The target is a small CPxCG-related zinc finger protein from Halobacteria, possibly a single domain of it.

Its sequence is: MSCPDCGGDLVSFPVPDDLQQLLPGNEPGAGVCRSCLALHPETEPPAAVPDLSDLDGAIPDADGAAVPLVLLVGLLDSLAMHREEITALLERVEREGVDPLLVLDRLDASYGEAAHVDLGRRRRQLEQLL

The binder is an antibody Fv that starts as: VH: QVQLQESGPGLVKPSQTLSLTCSFSGFSLSTRSVDVGWIRQPSGKGLEWLAHIESSGWTAYNPSLKSRLTISKDTSKNQVSLKITSVTAADTAVYFCAHINDDTNSLDYWGQGTLVTVSS VL: DIQMTQSTSSLSASVGDRVTITCRASQSIGIWLNWYQQKPGKAVKLLIYYASSLQSGVPSRFSGSGSGTDYTLTISSLQQEDFATYFCQQNGSKPLTFGQGTKLEIK

Modelled complex:
């Protein structure tokens, strides 16, 4: 499947039940674009989480951290519309022992202007506005 | 210059589906970070947010109306559509579409609005 | 849902007056507060975002202030073109909600 935003390849993954309520439609899964990191709803996800660390070396191998981190990056498309969900995902990633702001810095360095949103600006906004 | 134009049926009978379209010029829906919302205003009353579609395809709906609303986009036509099922007289309003700024998430450009009347 | 209250539905003022319009949120919304201007037959216009930041192209006589739950839009010297209805709106939590509006009329 191709990303509707940039035409890149989507990586589909299941979203755990406790994180589904952080998605706008409580979707059972999501797709992340390999090229821009945009997030898209997925109603028929695969049964297992693929290796999301293949998107970038800054993303952890463990699904318990990788999934909420990838969701966080995707929801940064609309900071105000997803403020509560982003806050919950930040806390979840931190609970898993990952520094989400550091990962955002690394993803900004890797993706630059290809990313679906200015990740550097969003990272700074999260530090200053939340 | 970003411009938005709503179009709709003008008159809809109760229990039918109301369909609205928002057309854009000055930007493309295939461009990243383009978000669009729908807002309505009943005569002499306040504004009510209905729905939002993000550039990513994610949607958000006003929960009081969620079971009746569907927002979608057609990037090839540069259009966003809103459907409201099972309409009643309470759905009579001016309907606006608006561009959502990706930095501030404010409604920074609005259409002129289109009046929809629900009447037997 | 966060309710936005503009306790004054109508204000009368003269050209040159300093006008203050207030808005109260039912719970804290921080900087997530916008102000809009609506005139009959025209597109709604964004004036202020982030509670106090002036939108590009908006005259400097408009200013916003406030935090937490209490917010104010100020027009420092009212002009003829400023007679309109003004809405506050919060964008910190879904659903997005608007104040009822304050109509500014010629005295």
């Amino acid at each position: 499947m191709s990303c509707p935003d940039c035409g890149g390849d989507l990586v589909s993954f299941p979203v755990p039940d406790d994180l589904q309520q952080l998605l706008p439609g409580n979707e059972p899964g999501a797709g992340v674009c390999r090229s821009c990191l945009a997030l898209h709803p997925e109603t028929e996800p695969p049964a297992a989480v693929p290796d999301l660390s293949d998107l970038d070396g800054a993303i952890p191998d463990a699904d318990g951290a990788a999934v909420p981190l990838v969701l966080l990056v995707g929801l940064l498309d609309s900071l105000a519309m997803h403020r509560e969900e982003i806050t919950a995902l930040l806390e979840r990633v931190e609970r898993e022992g990952v520094d989400p702001l550091l990962v955002l810095d690394r993803l900004d360095a890797s993706y630059g202007e290809a990313a679906h949103v200015d990740l550097g600006r969003r990272r700074r906004q999260l530090e200053q506005l939340l | 210059q970003v411009q938005l134009q709503e179009s709709g049926p003008g008159l809809v009978k109760p229990s039918q589906t109301l369909s609205l379209t928002c057309s854009f010029s000055g930007f493309s829906l295939s461009t990243r970070s383009v978000d669009v919302g729908w807002i309505r205003q009943p005569s002499g009353k306040g504004l009510e947010w209905l729905a939002h579609i993000e550039s990513s395809g994610w949607t958000a709906y006003n929960p009081s109306l969620k079971s009746r609303l569907t927002i979608s986009k057609d990037t090839s036509k540069n259009q966003v559509s809103l459907k409201i099922t099972s309409v009643t007289a309470a759905d009579t309003a001016v309907y606006f579409c608006a561009h959502i700024n990706d930095d501030t998430n404010s409604l920074d450009y609005w259409g002129q609005g289109t009046l929809v009347t629900v009447s037997s | 849902d966060i309710q936005m209250t503009q306790s004054t539905s109508s204000l009368s003022a003269s050209v040159g007056d300093r006008v203050t319009i207030t808005c109260r949120a039912s719970q804290s919304i921080g900087i997530w507060l916008n102000w809009y201007q609506q005139k009959p037959g025209k597109a709604v216009k964004l004036l202020i975002y982030y509670a106090s930041s002036l939108q590009s192209g908006v005259p400097s006589r408009f200013s916003g202030s406030g935090s937490g739950t209490d917010y104010t839009l100020t027009i420092s010297s009212l002009q003829q073109e400023d007679f309109a209805t003004y809405f506050c709106q919060q964008n910190g939590s879904k659903p997005l909600t608007f104040g009822q509006g304050t109509k500014l009329e010629i005295k």

The site centres on the stretch from Leu75 to Glu85, flanked by residues around Pro24 and Leu39 and by the C-terminal region. Binder residues carry the prefix H: (heavy) or L: (light), target residues carry none, and numbering is sequential along each chain. All structures and effects on binding are computational judgements of a predicted interface, not measurements. Each trial modifies the best design so far, called the baseline.

Trial 1 changes H:Ala60 to Thr in CDR-H2, where alanine only grazes Met81. Our model estimates that this boosts binding, and the mutation is carried forward. Threonine rests against Met81, probably filling space that alanine leaves open.

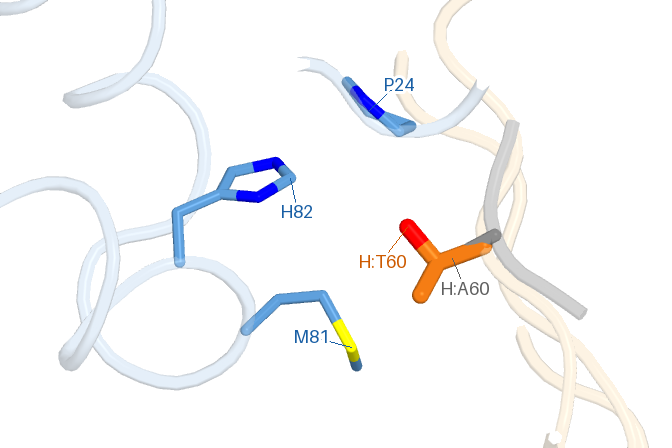
H:Ala60 (gray) to Thr (orange), with the target's Pro24, Met81 and His82 in blue. Only one of the repeated predictions is pictured each time, with dashes for its possible hydrogen bonds; the text goes by what most predictions agree on, which may be fewer bonds.

Trial 2 changes H:Thr60's design at a light-chain position, L:Ile31 to Val in CDR-L1, where isoleucine lies against Leu129. Predicted binding holds roughly steady, and the baseline stays. Valine scarcely reaches Leu129, suggesting that this particular contact contributes little.

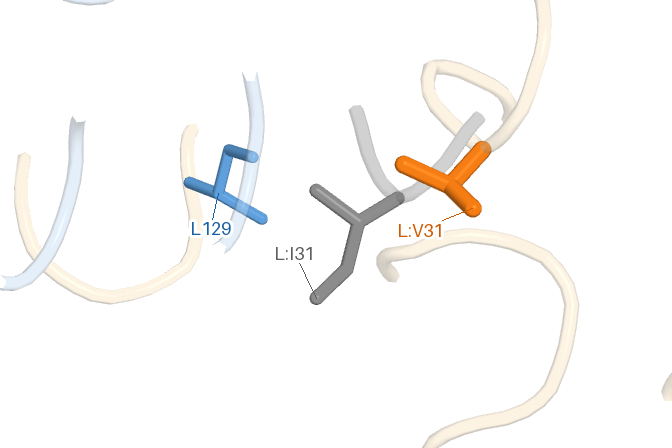
L:Ile31 to Val, beside Leu129.

Trial 3 combines H:Asp103 to Tyr in CDR-H3 with L:Lys94 to Val in CDR-L3. The aspartate forms a salt bridge with Arg121; the lysine forms one with Glu85 and holds Met81 through packing and a backbone hydrogen bond. The pair is predicted to weaken binding greatly and is dropped. No reliable pose emerges. Losing two charge pairs is a plausible cause, but the mutations cannot be separated.

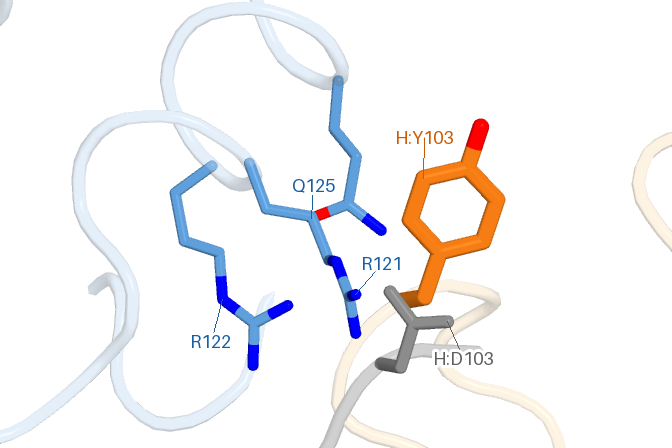
H:Asp103 to Tyr, with Arg121, Arg122 and Gln125.

Trial 4 changes H:Asp102 to Gly in CDR-H3, where the main chain hydrogen-bonds to Arg122. The model estimates essentially no change in binding, so aspartate stays. Glycine makes the same bond, which needs no side chain.

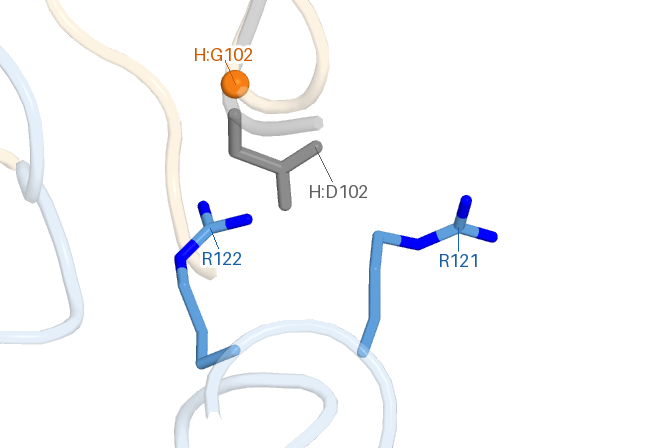
H:Asp102 to Gly, with Arg121 and Arg122.

Trial 5 pairs H:Trp58 to Asn in CDR-H2 with H:Asp103 to Tyr. The tryptophan covers Leu23, Pro24, Glu27 and Leu39 to Pro41, while the aspartate pairs with Arg121. Predicted binding deteriorates sharply versus the baseline, which stands. Again the binder cannot be placed with confidence. Removing the broad ring may be costly, although the tyrosine shared with trial 3 could also be responsible.

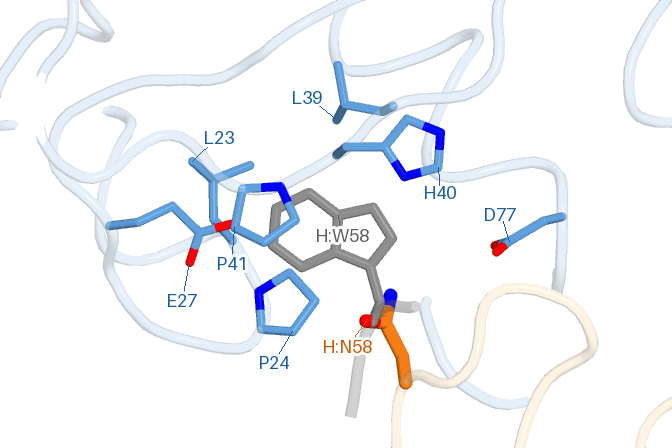
H:Trp58 to Asn, with Leu23, Pro24, Leu39 and Pro41 among the surrounding residues.

Trial 6 combines H:Ser33 to Gly in CDR-H1 with H:Ile100 to Thr in CDR-H3. The serine brushes Asp77 and His116, and the isoleucine has no consistent target contact. Together they are predicted to strengthen binding, and both enter the baseline. Glycine additionally skims Val117 and Arg122, and threonine skims Ala80. Elsewhere, hydrogen bonds form from H:Asp35 to Ser78 and H:Ser56 to Asp77, while those to His40 and Arg122 disappear. The smaller residues may let the loops settle differently, but neither can be credited alone.

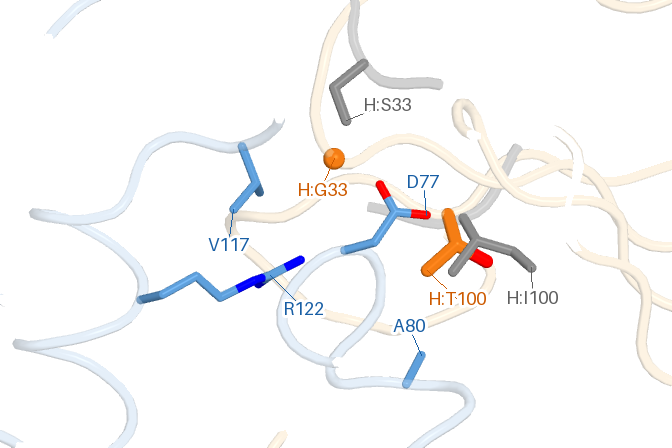
H:Ser33 to Gly and H:Ile100 to Thr near Asp77, Ala80, Val117 and Arg122, with the old binder overlaid on the new pose.

Trial 7 changes L:Gly92 to Asp in CDR-L3, at the fringe of Arg83 and Glu84. Our model estimates that this diminishes binding, so glycine stays. Aspartate gains a salt bridge with Arg83, but L:Ser93 loses its hydrogen bond to Glu84. An added negative charge near Glu84 may cost more than the bridge returns.

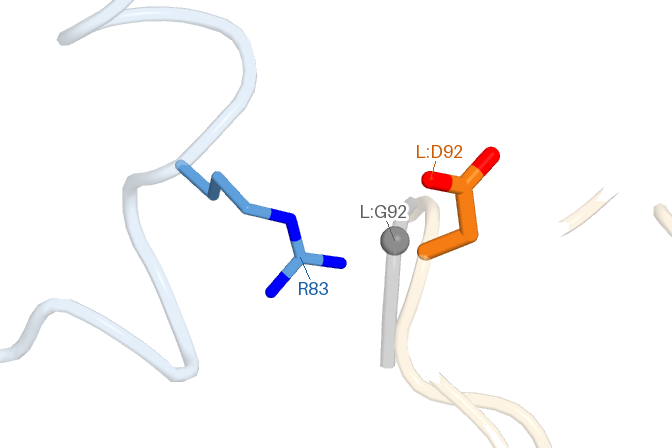
L:Gly92 to Asp, beside Arg83.

Trial 8 changes H:Arg32 to Glu in CDR-H1. The arginine hydrogen-bonds to the backbones of Gly112, Glu113 and Ala115 and lies along His116 to Asp118. Predicted binding falls far below the baseline, and the mutation is discarded. Glutamate keeps no stable contact, probably because it cannot donate those bonds and is repelled by this acidic loop.

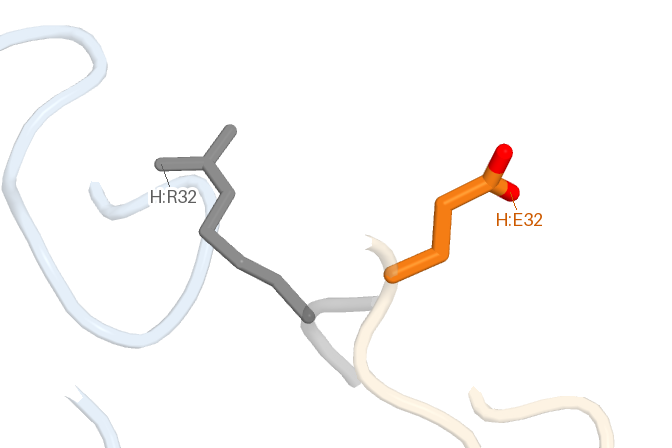
H:Arg32 to Glu, with the old binder overlaid on the new pose and no target residue near enough to draw.

Trial 9 combines H:Glu54 to Asp in CDR-H2 with L:Trp32 to Tyr in CDR-L1. The glutamate touches Ser78, hydrogen-bonds to His82 and sits near the like-charged Asp77; the tryptophan spans Leu79, Arg83 and Leu129. The pair is predicted to weaken binding and is not kept. Aspartate retains both the His82 bond and the charge conflict, while tyrosine reaches only Arg83. The lost leucine contacts may matter, though neither mutation is isolated.

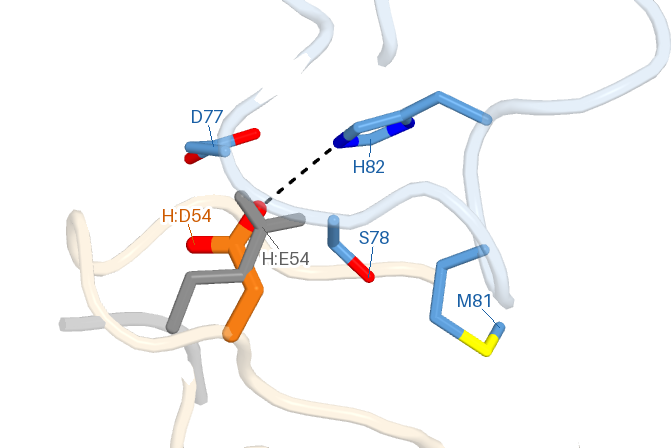
H:Glu54 to Asp, with Asp77, Ser78, Met81 and His82.

Trial 10 changes L:Trp32 to Glu, replacing the same ring over Leu79, Arg83 and Leu129. The model estimates diminished binding, so tryptophan stays. Glutamate forms a salt bridge with Arg83 and still meets Leu129, but loses Leu79. A charge pair apparently cannot replace a broad ring on this partly hydrophobic surface.

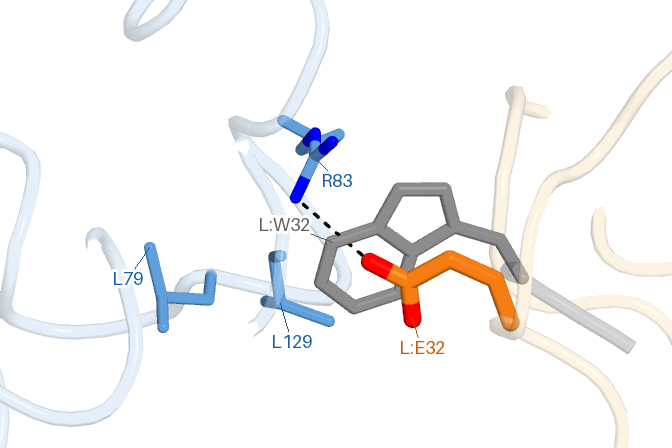
L:Trp32 to Glu, with Leu79, Arg83 and Leu129.

Trial 11 changes H:Glu54 to Ser, replacing the acid that bonds to His82 and lies close to Asp77. Predicted binding improves over the baseline, and serine is carried forward. It hydrogen-bonds to Asp77, while H:Ser56 gains a bond to Asp5 and H:Trp58 one to the Leu39 backbone. Although H:Ser55 loses its own bond to Asp77, exchanging a repelling charge for a neutral donor probably explains the gain.

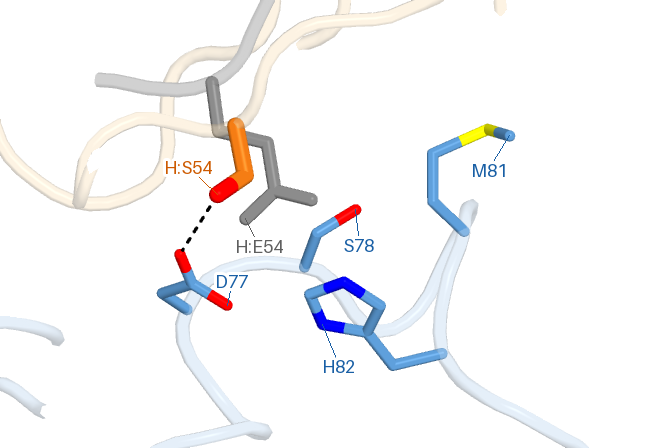
H:Glu54 to Ser, with Asp77, Ser78, Met81 and His82.

Trial 12 combines H:Arg32 to Trp with L:Trp32 to Tyr. In this baseline, the arginine bonds to the Glu113 and Ala115 backbones, and the tryptophan contacts Arg83 and Leu129. These mutations are expected to weaken binding and are dropped. H:Trp32 lies against Val117, Asp118, Arg121 and Arg122 without the backbone bonds, and L:Tyr32 again misses Leu129. Either loss could contribute.

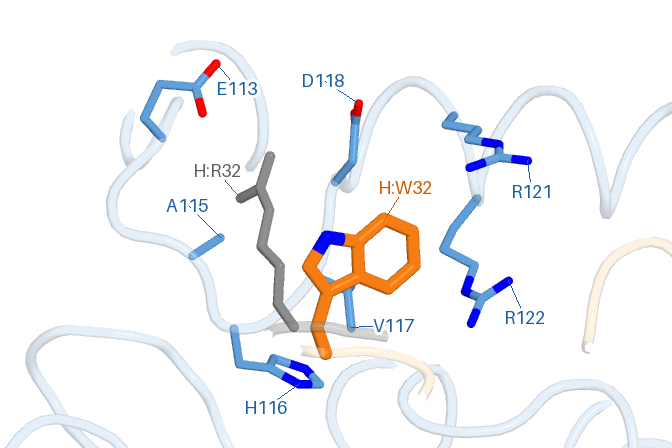
H:Arg32 to Trp, with Glu113, Ala115 to Asp118, Arg121 and Arg122.

Trial 13 changes H:Ser56 to Arg in CDR-H2, where serine hydrogen-bonds to Asp5 and, through its backbone, to Asp77. Our model estimates a large loss of binding, so serine stays. Arginine forms a salt bridge with Asp77 and presses against Ala38 and Leu39, but both hydrogen bonds vanish and H:Trp58 loses His40. The space is probably too tight for so long a side chain.

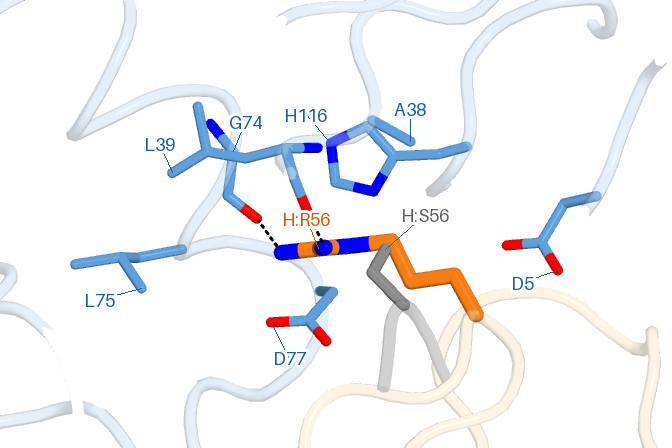
H:Ser56 to Arg, with neighbours including Asp5, Ala38, Leu39 and Asp77.

Trial 14 combines H:Trp58 to Phe with H:Asp102 to Thr. The tryptophan covers Leu23, Pro24, Leu39 to Pro41, Leu75 and His82 and bonds to the Leu39 backbone; the aspartate now pairs with Arg121 and bonds to Gln125. Predicted binding deteriorates versus the baseline, which is retained. Phenylalanine keeps most of the packing but loses His40 and the hydrogen bond. Threonine bonds instead to Leu79, Ala80 and Arg122. The missing indole bond, the missing salt bridge or both may be responsible.

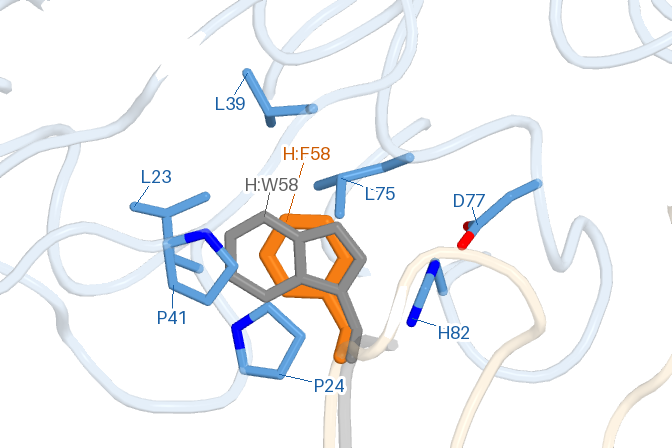
H:Trp58 to Phe, with neighbours including Leu23, Pro24, Leu39, Leu75 and His82.

Trial 15 changes H:Trp58 to Val alone, on that same broad patch. The mutation is predicted to weaken binding and is not kept. Valine reaches only Pro24 and His82, and H:Ser56 loses its hydrogen bonds. A short side chain seems unable to cover this surface.

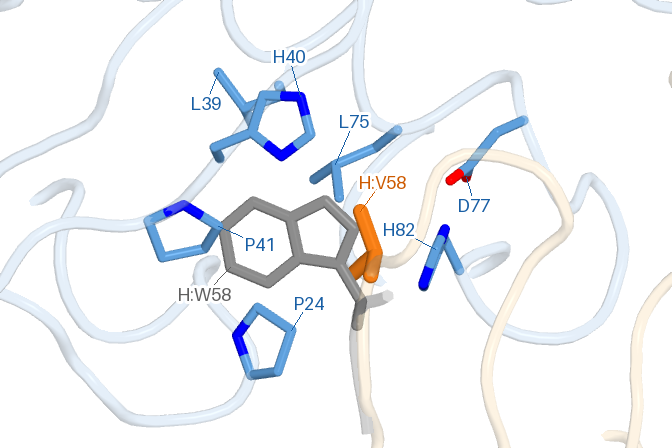
H:Trp58 to Val, with neighbours including Pro24, Leu39, Pro41 and His82.

The best design overall is that of trial 11, carrying H:Ser33 to Gly, H:Glu54 to Ser, H:Ala60 to Thr and H:Ile100 to Thr. Its predicted binding is far better than that of the start, and its interface is modelled with confidence.

Its sequence is: VH: QVQLQESGPGLVKPSQTLSLTCSFSGFSLSTRGVDVGWIRQPSGKGLEWLAHISSSGWTTYNPSLKSRLTISKDTSKNQVSLKITSVTAADTAVYFCAHTNDDTNSLDYWGQGTLVTVSS VL: DIQMTQSTSSLSASVGDRVTITCRASQSIGIWLNWYQQKPGKAVKLLIYYASSLQSGVPSRFSGSGSGTDYTLTISSLQQEDFATYFCQQNGSKPLTFGQGTKLEIK

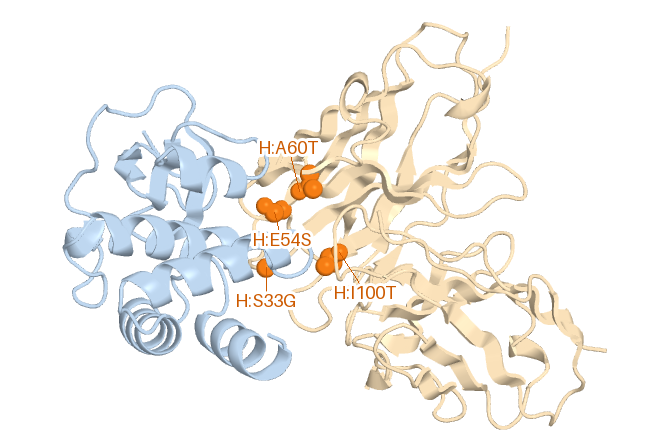
The final complex, with the target pale blue, the binder pale orange and the mutated side chains as orange spheres.

Against this target, the predictions favor tryptophan at H:58 over the patch around Leu39, tryptophan at L:32 across Arg83 and Leu129, and arginine at H:32 donating hydrogen bonds to the backbone near Glu113. Beside Asp77 they favor small, neutral hydroxyl side chains at H:54 and H:56, and against Met81, threonine at H:60. Support for H:Gly33 with H:Thr100, and for keeping H:Asp103 and L:Lys94, comes only from combined mutations. The predictions disfavor acids at H:32, H:54 and L:92, a long side chain at H:56, and shrinking either tryptophan. A new salt bridge is not enough in itself, since those made from L:92, L:32 and H:56 all come with lost contacts and weaker predicted binding.